Shaping a nanobody against an archaeal enzyme domain

An arginine on a loop of the target sat against two aromatic rings of the starting nanobody and hydrogen-bonded to its backbone. The target was an archaeal succinylglutamate desuccinylase/aspartoacylase catalytic domain-containing protein. Nothing was tested at the bench: all structures and effects on binding were computed.

Target sequence: MRVEKRGDGDPEFTVIGSLHGDEPAGKNAIETVLGEGLEFERPVQFIVANEKALEKDVRFTECDPNRSFPGDSESKCYEERLAAEIMEQIEGTKVLDLHTTHSYPQPFATFSNLNDTTRDLMRSTGVKEAVYFPDGIGALNEQANAVVVETGYQKTEQAEANAVGVIRNFLADQGVIDGEFERSDPSIFKRFDTVEGDWEFTAENFKKVRAGESFAERGGEKLVAKEDFYPVLMSTEGYNGQLGFKAKKIEELTG

Starting nanobody: DVQLVESGGGLVQAGGSLRLSCAASGFTLGDYTMYWGRQAPGKGREWVSGIYYDRDNTYYADSVKGRFTISRDNAKNTLYLQMNNLKPEDTALYYCARYFDISDYFDFWGQGTQVTVSS

Here is the predicted structure of the unmutated complex.
Amino acid sequence: MRVEKRGDGDPEFTVIGSLHGDEPAGKNAIETVLGEGLEFERPVQFIVANEKALEKDVRFTECDPNRSFPGDSESKCYEERLAAEIMEQIEGTKVLDLHTTHSYPQPFATFSNLNDTTRDLMRSTGVKEAVYFPDGIGALNEQANAVVVETGYQKTEQAEANAVGVIRNFLADQGVIDGEFERSDPSIFKRFDTVEGDWEFTAENFKKVRAGESFAERGGEKLVAKEDFYPVLMSTEGYNGQLGFKAKKIEELTG
Amino acid sequence: DVQLVESGGGLVQAGGSLRLSCAASGFTLGDYTMYWGRQAPGKGREWVSGIYYDRDNTYYADSVKGRFTISRDNAKNTLYLQMNNLKPEDTALYYCARYFDISDYFDFWGQGTQVTVSS
């Protein structure tokens, strides 16, 4: 990994990019922010995580790092050793972890622990939607004070631009840099079902589909909702044999 | 409907062997990355092994490497975990899960099968 520190003192905040090597938007966004000549009023570090996987343009080289946290410095798996290094480096900091997706062009957050800390972190990113994925076993956002933001479609200029915006909002909200920021109260969604098959998605993620409405099609066949739900991570060609998830809005479940 | 049903657990003496099965229905198991996880009494859940759909490779946690072997039989739509040279610390509820690489999410879980290793 590569670590870039700014501001005086021990880091209070961490921005991570490219934990997966086929998601360069986070790395590129970090480089853009660091090239802007910003004054950092509080200490922050930027981490470009999986440099080996980035070089090869692969998700990971030996094992998935986001199933390997908190890591093992003596592991034979490179990414498991990397996870241990990341855990040590980020200790005690608030963490923004940047990813990309195949399902949605705008930033949204993901998290494994729903609590006051993760809700505050999500608000600092300015995202309007967040997805609760319980059981994030071995994921960074389970093991640290971290928010994952999916910044847009993988390997697109829009995902990079979105990532720059999310970094700046986070840092400005936390008083690290000067600038305008927006604190949000995102809608929180939890999956309850998976839609199987190679469907063409015809609705919108995070927007309610009502019972009786069509939300996907395949040739002349329409897939019609039997109940109200929110599509989450639905994509025509983003998943292996699946359309994506049906979710409920749970904005009050853990209050 | 997607279902994952584990079987083959039980009581075994240390040094013994068990073979766990995870019968899948409602999807083609060979098209997905699959994991075996476990949860010991009073401990958190952990992954012990995985088999990747798009690569000719497998994953093993260091604690089980060389003792456990993950495999699948696509004709039976079944995932296996061969567990050899079992130790008391392998005592846990063992479960299989279906994984999405792209979304970093496990969308279906089995109920699990209990393995108890006596000294």

Numbering ran sequentially along each chain, with no antibody scheme, making that arginine the target's R67. Each variant was built on and compared with the template, the best design so far. All replacements were in the nanobody, mostly in its binding loops, CDR1 to CDR3.

D101R/D104K/Y105V altered CDR3. D101 had grazed the target's R59, D104 had formed a salt bridge with R59 and a backbone hydrogen bond to R67, and Y105 had rested on the target's F133, R191 and F245. Predicted affinity fell sharply, and the nanobody could not be placed reliably. New positive charges near target arginines were plausibly repelled, though the lost ring may also have mattered.

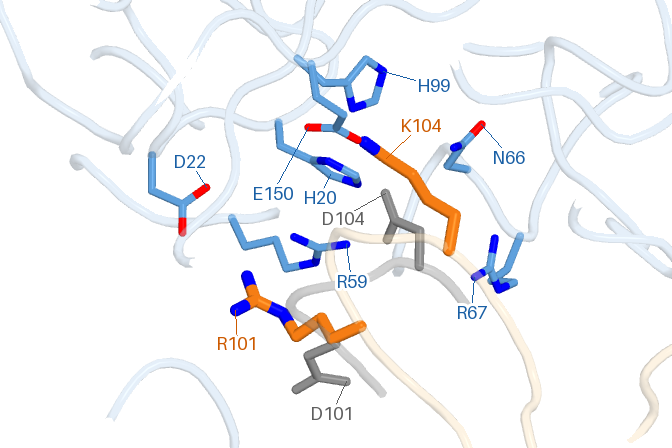
D101R and D104K near target R59, N66 and R67, with old side chains gray, new ones orange and target residues blue. Only one of the repeated predictions is pictured each time, with dashes for its possible hydrogen bonds; the description keeps to bonds found in a majority of the models.

In Y32H/I102V/Y105P, Y105 changed alongside CDR1's Y32, which had hydrogen-bonded to target E196 and touched Q242, and CDR3's I102, which had leaned on target Y239. Predicted binding was greatly reduced, leaving no dependable pose. Proline may have distorted the loop, while valine offered less nonpolar surface.

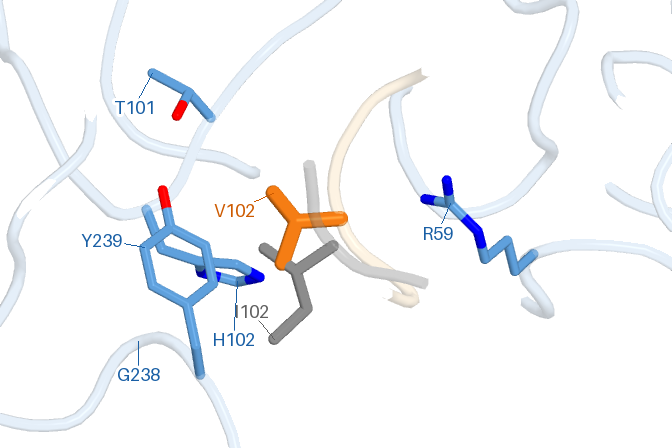
I102V beside target T101, H102 and Y239.

D101Y replaced only the aspartate that brushed target R59. Predicted affinity fell and the placement became uncertain. So light a contact did not explain the loss, although a bulky ring may have been hard to accommodate.

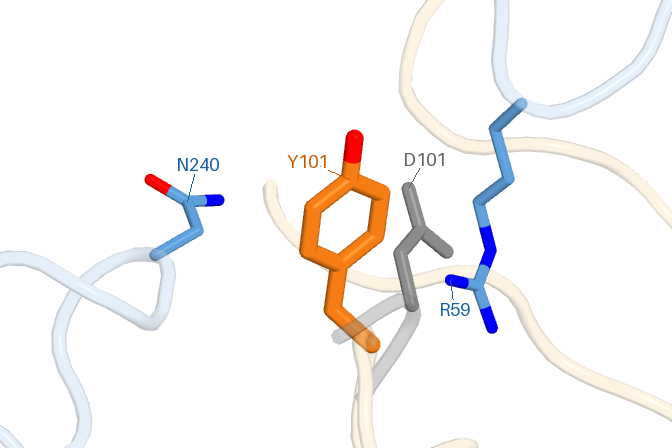
D101Y with target R59 and N240.

R98S exchanged the CDR3 arginine that formed a salt bridge with target E196. The result was a steep fall in predicted affinity, with no settled pose. Serine is short and neutral, so losing the charge pair was the likely cause.

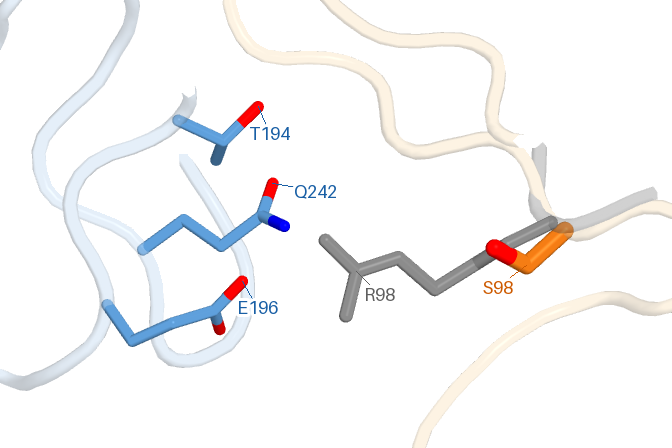
R98S near target T194, E196 and Q242.

F106Q put an amide in place of a CDR3 ring lying against target R67. Predicted binding was reduced, and new contacts could not be trusted. An aromatic face suits arginine's flat, positive end, an interaction glutamine probably could not reproduce.

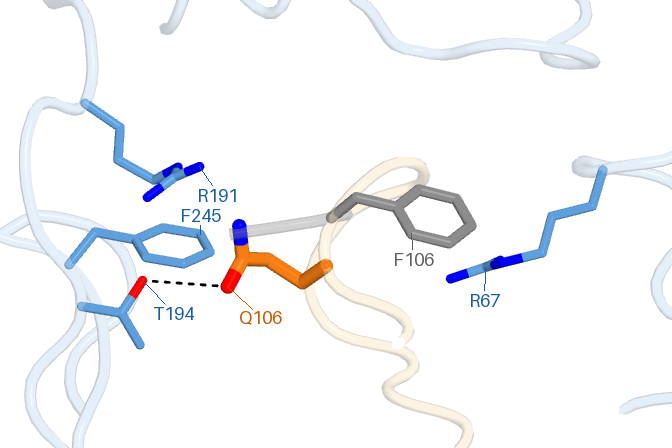
F106Q among target R67, R191, T194 and F245.

Y32D/Y59T/Y105R exchanged three tyrosines: Y32 at target E196 and Q242, CDR2's Y59 just within reach of target C63 and E80, and Y105 on the target's F133 patch. Predicted affinity fell, without a clear binding geometry. Aspartate near E196 and arginine near R191 could each have met repulsion.

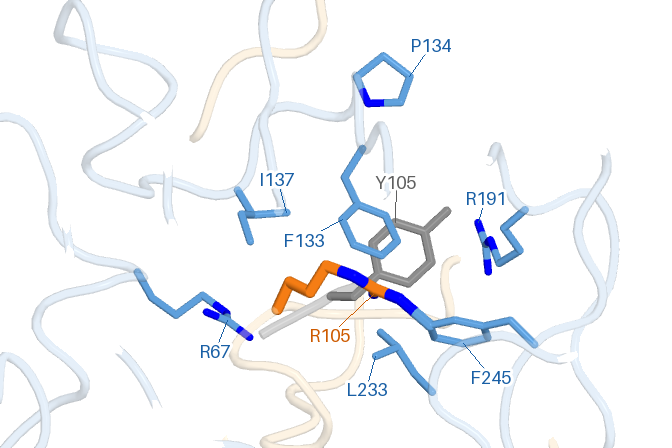
Y105R with target F133, R191 and F245.

R55V shortened a CDR2 residue that rested on target F60. Predicted binding was essentially unchanged, and the template stayed. Valine found no lasting partner, while the nanobody's W47 gained packing against target R67 and D104 a salt bridge to it, perhaps offsetting the loss.

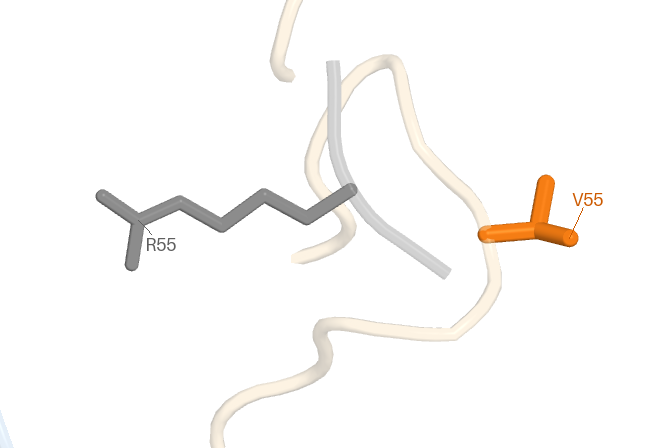
R55V, with no target residue near enough to be drawn.

D104Y swapped the aspartate paired with target R59 for a neutral ring. This reduced predicted binding and left the pose unresolved. A small acid probably suited the space by the target's R59 and R67, despite its nearby D64.

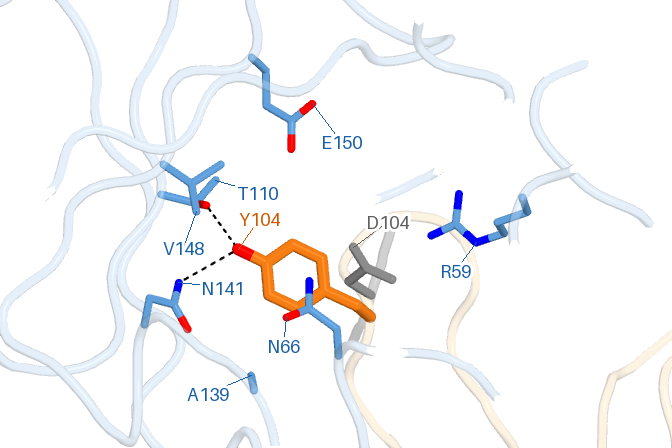
D104Y near target R59, N66 and E150.

F106K placed lysine where the ring had met target R67. Predicted affinity fell a long way, and no reliable complex emerged. As with glutamine, the aromatic face was gone, and repulsion from R67 could explain the larger penalty.

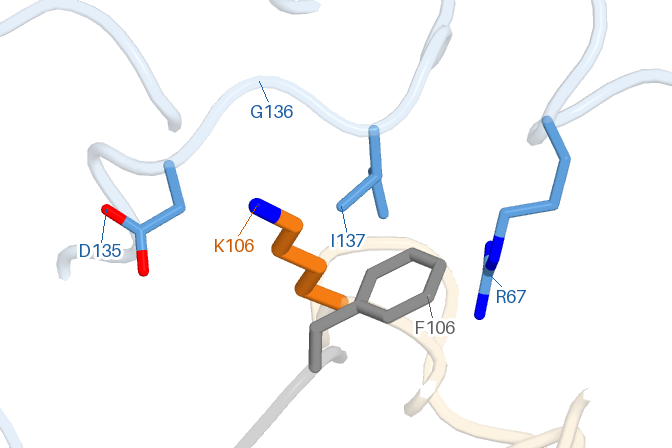
F106K beside target R67, D135 and I137.

F100S replaced a CDR3 ring nestled against target Q242 and F245. Predicted affinity rose sharply, and this variant became the template. Serine hydrogen-bonded to Q242, the nanobody's I102 gained contact with target Q242 and G244, and its V2 reached target E196, although Y99 lost a hydrogen bond to target D64. The smaller, polar side chain may have let the loop settle more comfortably.

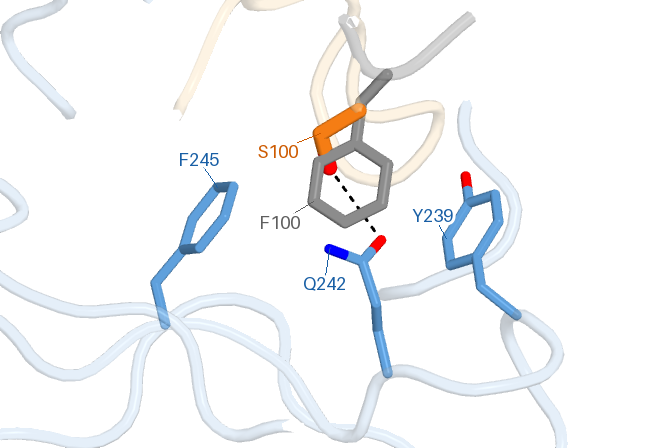
F100S with target Y239, Q242 and F245.

Y32N changed the CDR1 tyrosine, which in this template simply lay against target Q242. Predicted binding was improved, and N32 was carried forward with S100. Asparagine hydrogen-bonded to Q242, the nanobody's D31 backbone bonded to target N240, and its D62 met target S75 and K76, while I102 and D107 lost contacts with Q242. A compact amide seemed to suit this polar loop.

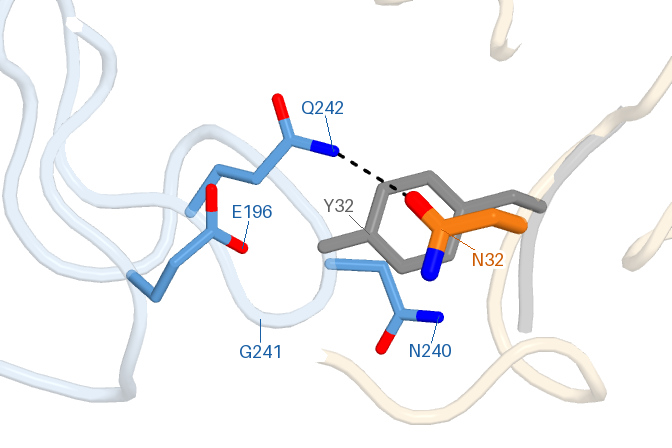
Y32N near target E196, N240 and Q242.

R55Q/R98K/S103D altered R55, which now both touched target F60 and bonded to its backbone, R98, paired with target E196, and CDR3's S103, against target F133. Predicted binding was reduced severely, with no trustworthy pose. Lysine may have lacked arginine's reach, or aspartate may have been costly to bury; the effects could not be separated.

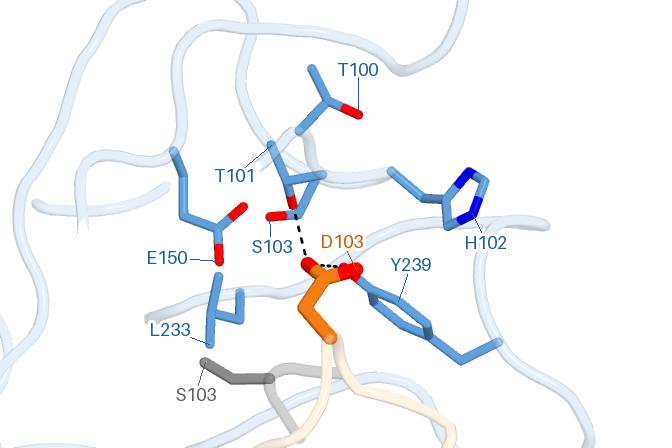
S103D among target T101, E150, L233 and Y239.

Y59A/D101N/F108D changed Y59, by now touching target C63 and hydrogen-bonded to E80, D101, which skimmed target Y239, and CDR3's F108, which covered target T194. Predicted affinity fell steeply. D108 formed a salt bridge with target R191, but A59 had no steady contact, N101 made only glancing ones, and the pose shifted, costing framework W47 its hold on target R67 and I137. The new charge pair apparently could not repay the lost packing.

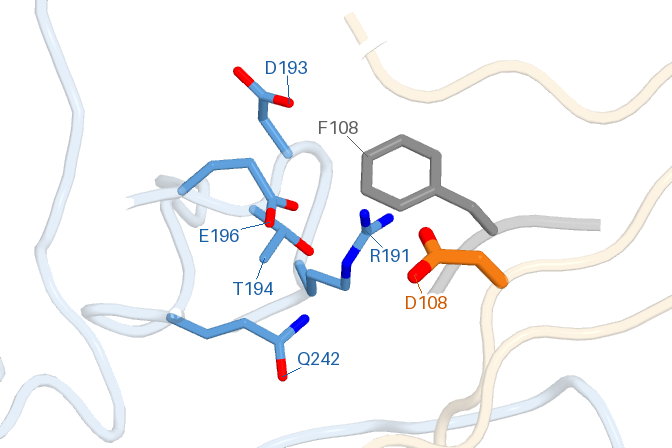
F108D with target R191, D193 and T194.

S103L/Y105E/F108Y replaced the serine on target F133, the tyrosine on F133 and R191, and the phenylalanine on T194. Predicted binding was reduced. Yet leucine reached a nonpolar cluster including target V131, F133, L233 and F245, and Y108 hydrogen-bonded to target R191, D193 and the T194 backbone. E105 kept only F133. The added contacts did not explain the result; trading a ring for a charge against F133 may have outweighed them.

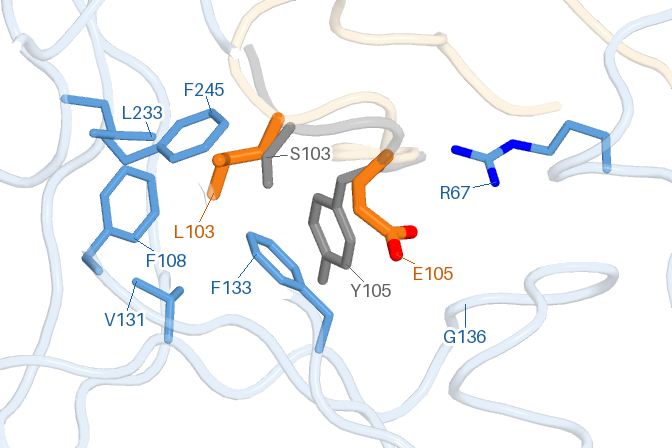
S103L and Y105E near target V131, F133, L233 and F245.

Y99E/D101Q/S103A changed CDR3's Y99, then hydrogen-bonded to target R59, along with D101 at the edge of target Y239 and S103 on target F133. Predicted affinity rose, and all three were kept. E99 formed a salt bridge with target R67 despite nearby D64. Q101 lay along target Y239, N240 and Q242, bonding to the N240 backbone, and A103 touched target F133 and F245. Together these probably outweighed losses that included the hydrogen bonds from the nanobody's D31 and S100, though no single replacement could be credited.

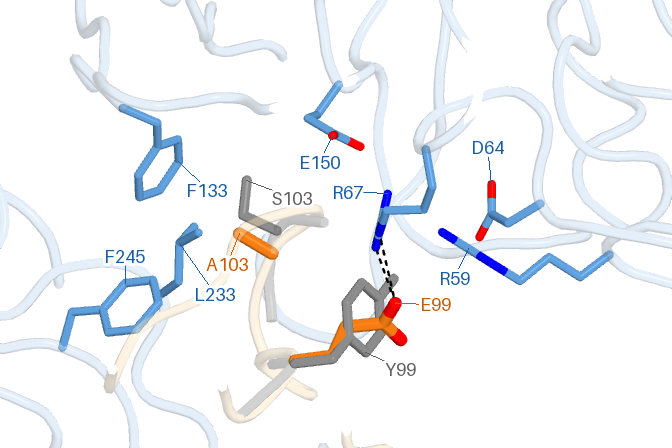
S103A and Y99E with target R59, D64, R67, F133 and F245.

That variant, Y32N/Y99E/F100S/D101Q/S103A relative to the start, was the best overall, with predicted binding greatly improved.

Final nanobody: DVQLVESGGGLVQAGGSLRLSCAASGFTLGDNTMYWGRQAPGKGREWVSGIYYDRDNTYYADSVKGRFTISRDNAKNTLYLQMNNLKPEDTALYYCARESQIADYFDFWGQGTQVTVSS

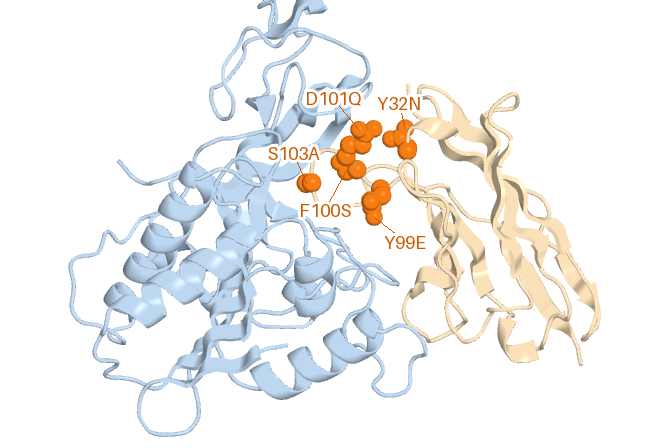
The whole final complex, with the target pale blue, the nanobody pale orange and side chains that differ from the start as orange spheres.

The predictions favored an interface carried by CDR3. Single replacements supported arginine at 98 for target E196, aspartate at 104 for target R59 and R67, and an aromatic ring at 106 against R67. Beside target Q242, smaller hydrogen-bonding residues, serine at 100 and asparagine at 32, were preferred to rings.

Combined replacements gave less direct support to glutamate at 99, glutamine at 101 and alanine at 103, and to keeping the nanobody's Y59, I102, Y105 and F108, with W47 seated on target I137. The predictions disfavored positive charge facing the target's arginines, tyrosine at 101 or 104, and variants that put acids where the nanobody met the nonpolar patch around target F133.